Imidazole glycerol phosphate synthase subunit HisH presents a binder with a mixed chemical problem. The site combines nonpolar side chains and exposed loop backbone with many charged groups, so a partner has to cover the greasy parts without stranding polar atoms away from water.

Target sequence: MTNVTVLDFEMGNLRSVAKALEKVGASVDVSAEVDRNADALVVPGQGAFGSCVLNLGARMDDVRAWIADGLPYLGICLGLQVLFDSSEESEEKGASVFAGDVVRFPAGPKVPHIGWNEVSSRAGTRLFDGIDAGTRFYFVHSYYPVPADAGVVAATSDYAVEFCCAAERENVMATQFHPEKSGDAGLALLSNFVRAAAR

The starting design is an 81-residue helical minibinder: MSRFRSIRAKDLSEHERFFLYIAFRQAQASGKGIGDEELLARFRRARREGEESFAPFIEAWFALDMDELEELEREFRELLR

All structures and binding changes described here are computational predictions, not observations. Each variant is made from, and compared with, the best design so far, called the incumbent.

## Variant 1: E73D

Problem: What does E73D, which shortens an acidic side chain in the binder's fourth helix, do?

Solution: It is predicted to be harmless but no improvement, so the incumbent stays. E73 hydrogen-bonds to target W116, whereas aspartate makes no lasting contact, suggesting that this bond contributes little.

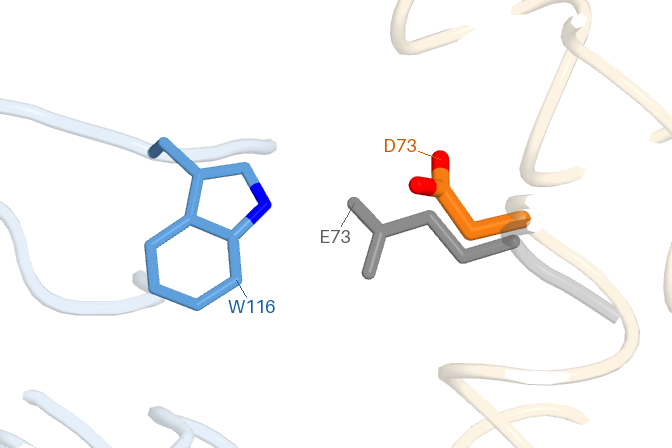
E73D beside target W116, with the old side chain gray, the new one orange and the target blue. In every panel, a dashed line is a polar contact in that particular model; the discussion ignores those that don't recur across predictions.

## Variant 2: H15N

Problem: How does H15N, which trades a ring for a small amide in the binder's first helix, fare?

Solution: Predicted affinity increases, making this the new incumbent. Histidine rests against target I114, G115 and W116. Asparagine still touches the first two and hydrogen-bonds to the I114 backbone. Satisfying that backbone may outweigh the loss of a backbone hydrogen bond between binder W61 and target K181.

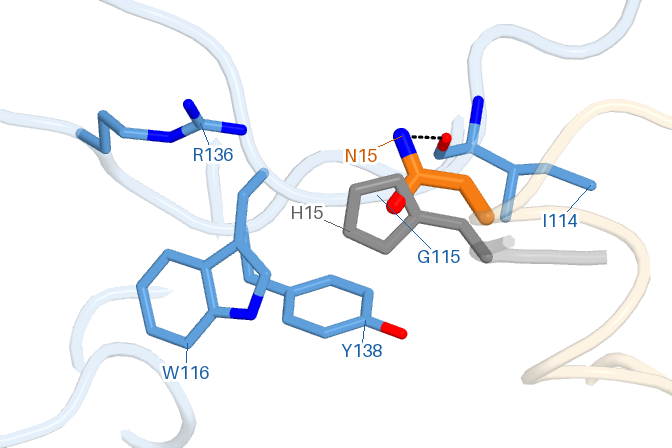
H15N with target I114, G115, W116, R136 and Y138.

## Variant 3: N15E

Problem: What if N15E puts a longer, acidic side chain there?

Solution: The variant comes out behind in the prediction. Glutamate only grazes target I114 and loses the backbone bond, possibly because its carboxylate cannot donate a hydrogen bond. Binder E16 also loses its salt bridge to target K110.

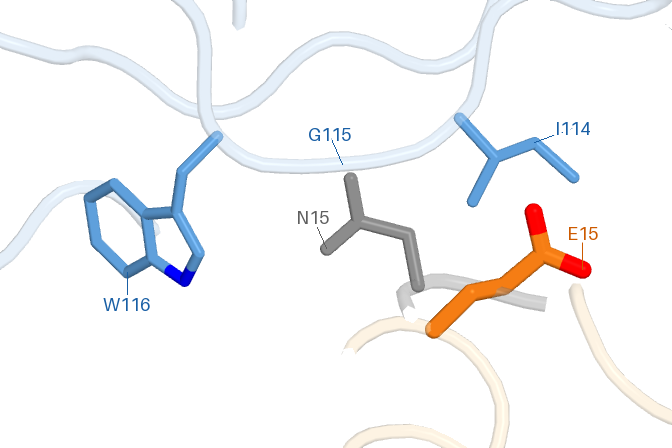
N15E with target I114, G115 and W116.

## Variant 4: W61E

Problem: What follows when W61E replaces an aromatic residue with an acid in the binder's third helix?

Solution: Predicted affinity decreases sharply. Tryptophan lies against target Y138, V140, H178 and K181, while the glutamate variant cannot be placed reliably on the target. This patch probably needs a broad nonpolar cover.

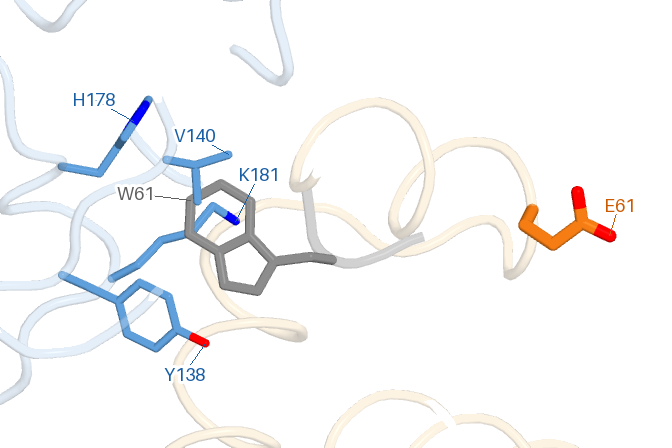
W61E, overlaid on the earlier design's pose, with target Y138, V140, H178 and K181.

## Variant 5: L69Q

Problem: How does the binder respond to L69Q, a polar substitution in its fourth helix?

Solution: The mutation is predicted to be very damaging. In the incumbent, leucine touches target Y138; with glutamine, no trustworthy binding arrangement emerges. An amide may be a poor substitute for hydrocarbon beside that ring.

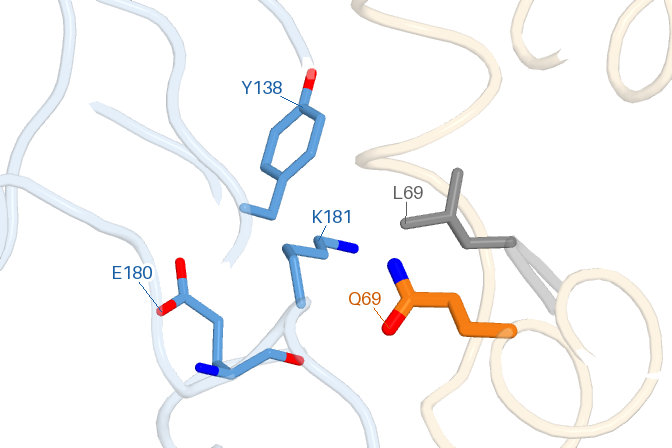
L69Q with target Y138, E180 and K181.

## Variant 6: N15K

Problem: What does a positive charge in the binder's first helix, through N15K, do?

Solution: It is predicted to be harmful. Lysine keeps contact with target I114 and G115 and hydrogen-bonds to the backbone of W116 instead of I114. Meanwhile, binder R47 and I58 lose their packing against target K110 and Q46, respectively. A backbone bond alone seems insufficient, and lysine may be too long.

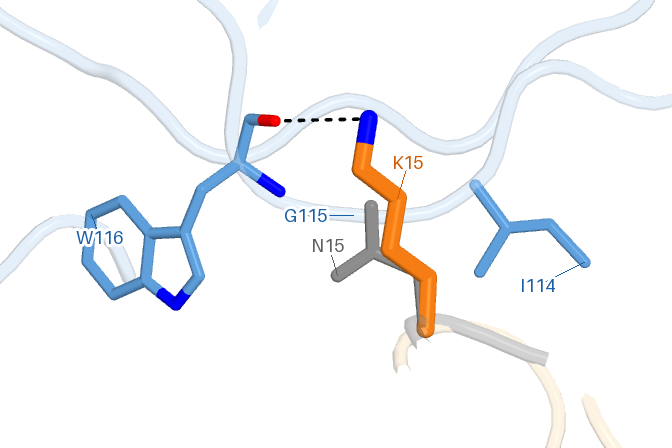
N15K with target I114, G115 and W116.

## Variant 7: E51M

Problem: What happens when E51M removes a charge from a binder loop?

Solution: The variant falls far behind in the prediction. Glutamate hydrogen-bonds to target S142, although it sits near the like-charged target E89. Methionine would remove that repulsion, but its binding geometry is too uncertain to interpret. The acid's polar interactions plausibly matter more than the repulsion.

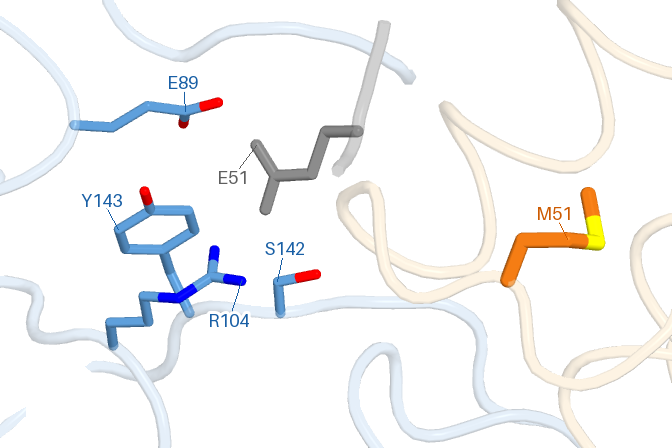
E51M, overlaid on the earlier design's pose, with target E89, R104, S142 and Y143.

## Variant 8: R5E/W61F/E70R

Problem: How does R5E/W61F/E70R, two charge reversals plus a smaller aromatic ring, fare?

Solution: The combination is predicted to be advantageous, and all three mutations carry forward. Binder position 5, in a loop, has no stable target contact before or after. F61 keeps tryptophan's contacts with target Y138, V140 and K181, drops H178 and regains the backbone bond to K181. In the fourth helix, E70 only brushes target G183, whereas R70 settles against it and forms a salt bridge with target D184, despite the positive target K23 nearby. No single mutation can be given the credit.

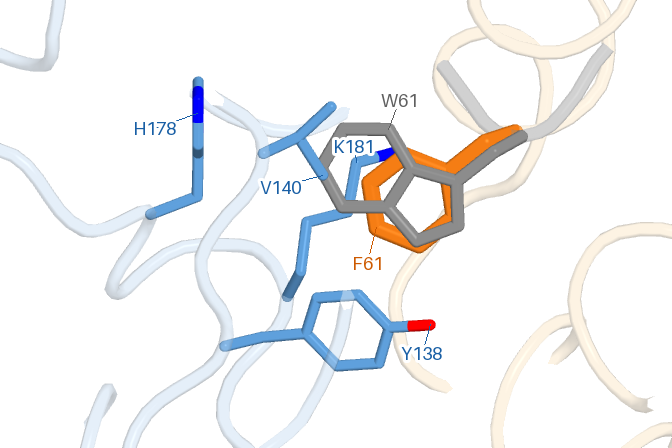
W61F with target Y138, V140, H178 and K181.

## Variant 9: L64F

Problem: What does L64F do in the loop between the binder's third and fourth helices?

Solution: Predicted affinity decreases. Leucine's backbone bond to target K181 survives, and phenylalanine adds another to target S16, but binder F19 loses contact with target V140. The larger ring may disturb packing elsewhere while adding none against the target.

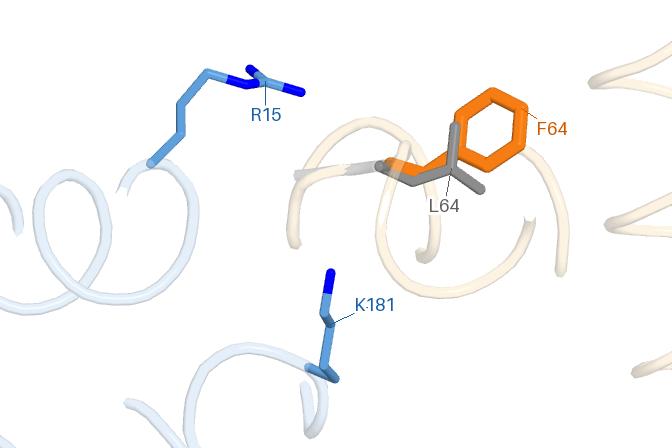
L64F with target R15 and K181.

## Variant 10: I58V

Problem: What is the effect of trimming a carbon from the binder's third helix with I58V?

Solution: The change is predicted to be tolerated, with no real gain, so isoleucine stays. Both residues touch target V140, and the extra carbon appears dispensable.

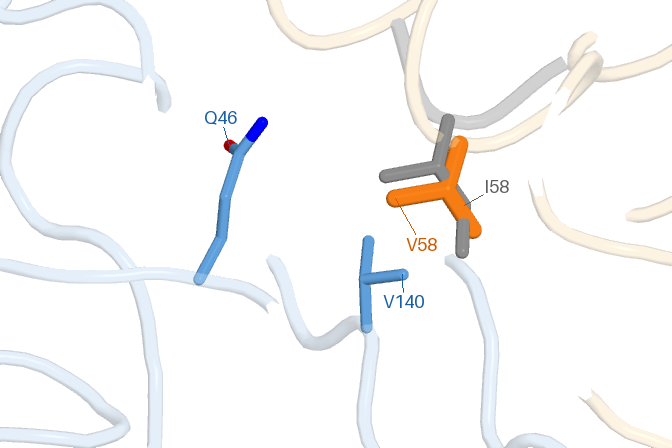
I58V with target Q46 and V140.

## Variant 11: F62M

Problem: What if F62M swaps a rigid ring for a flexible chain in the same helix?

Solution: This comes out ahead in the prediction and becomes the incumbent. Methionine preserves phenylalanine's contacts with target Q46, H178 and K181, including the backbone bond to K181, so local contacts do not explain the gain. Elsewhere, binder E51 acquires a salt bridge with target R104, which may contribute.

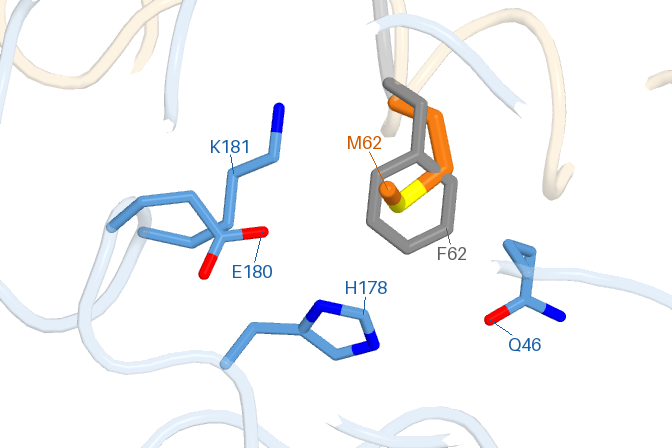
F62M with target Q46, H178, E180 and K181.

## Variant 12: E51D

Problem: How does shortening the binder's loop acid with E51D play out?

Solution: It is predicted to be helpful and is kept. Aspartate retains the salt bridge to target R104 but gives up the hydrogen bond to target S142. Binder D11 and R47 also lose hydrogen bonds, leaving no obvious reason for the gain. Perhaps the shorter chain sacrifices less freedom on pairing with arginine.

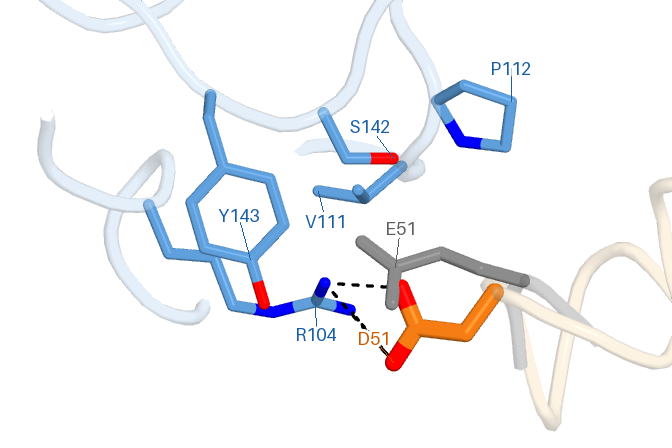
E51D with target R104, V111, P112, S142 and Y143.

## Variant 13: D51V

Problem: What about D51V, similar in size but nonpolar?

Solution: Predicted affinity decreases. Valine cannot form aspartate's salt bridge to target R104 and only skims target S142. Together with the methionine result, this suggests that the position favors an acid.

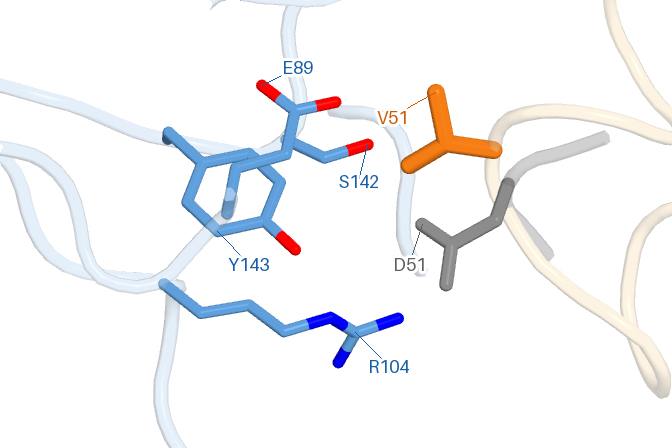
D51V with target E89, R104, S142 and Y143.

## Variant 14: F18Y

Problem: What does F18Y, which adds a hydroxyl in the binder's first helix, do?

Solution: It is predicted to be severely harmful. Either ring lies against target Y138, but other contacts loosen: binder E16 loses its packing against target K110, and binder R47 and E73 lose hydrogen bonds to the target's P112 backbone and W116, respectively. The hydroxyl may be hard to accommodate, though the contacts do not fully explain so large a drop.

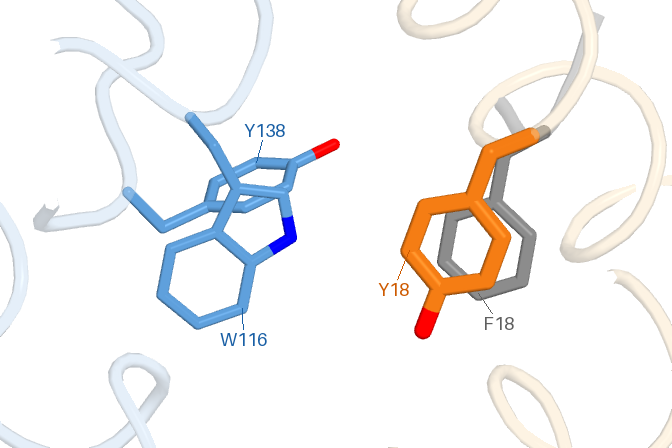
F18Y with target W116 and Y138.

## Variant 15: N15S

Problem: How does a smaller polar residue, N15S, fare in the binder's first helix?

Solution: Serine comes out behind in the prediction. In the incumbent, asparagine now touches target G115 and hydrogen-bonds to the target W116 backbone. Serine contacts only target I114 and may be too short to make that bond.

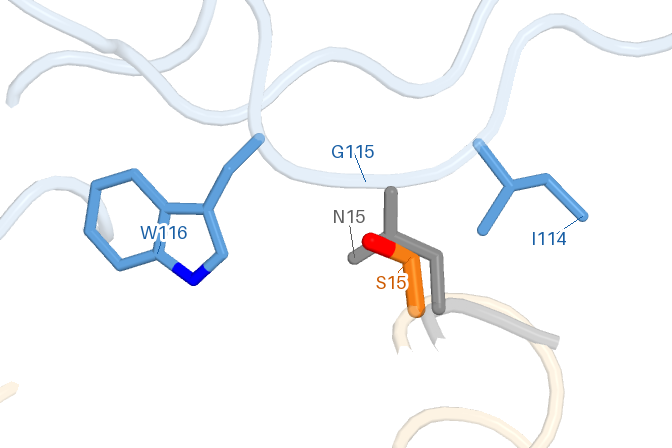
N15S with target I114, G115 and W116.

## What this target wants

The best design is variant 12, carrying R5E/H15N/E51D/W61F/F62M/E70R. It comes out far ahead of the start in the prediction, with a confidently modelled interface.

Its sequence: MSRFESIRAKDLSENERFFLYIAFRQAQASGKGIGDEELLARFRRARREGDESFAPFIEAFMALDMDELRELEREFRELLR

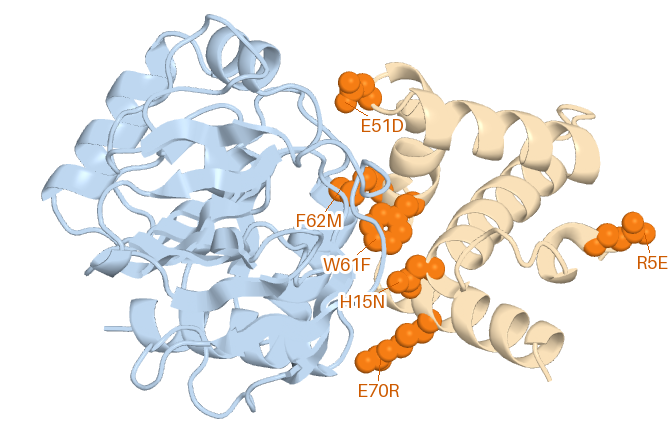
The final complex, with the target pale blue, the binder pale orange and side chains that differ from the start as orange spheres.

The predictions favor a nonpolar center, with binder F18, F61 and L69 against target Y138, and binder M62 against target Q46, H178 and K181. Around it, they favor asparagine at binder position 15 to pair with the target's I114–W116 backbone, and an acid, preferably aspartate, at 51 to meet target R104. Binder E16, D65, D67 and E68 form salt bridges with the target's basic residues, and R70 with target D184, though none is tested alone.

Modest shortening at binder positions 58 and 73 is predicted to be tolerated. The predictions argue against an acid at 61, an amide at 69, a hydroxyl on the ring at 18, phenylalanine at 64, nonpolar residues at 51, and long charged or very short side chains at 15.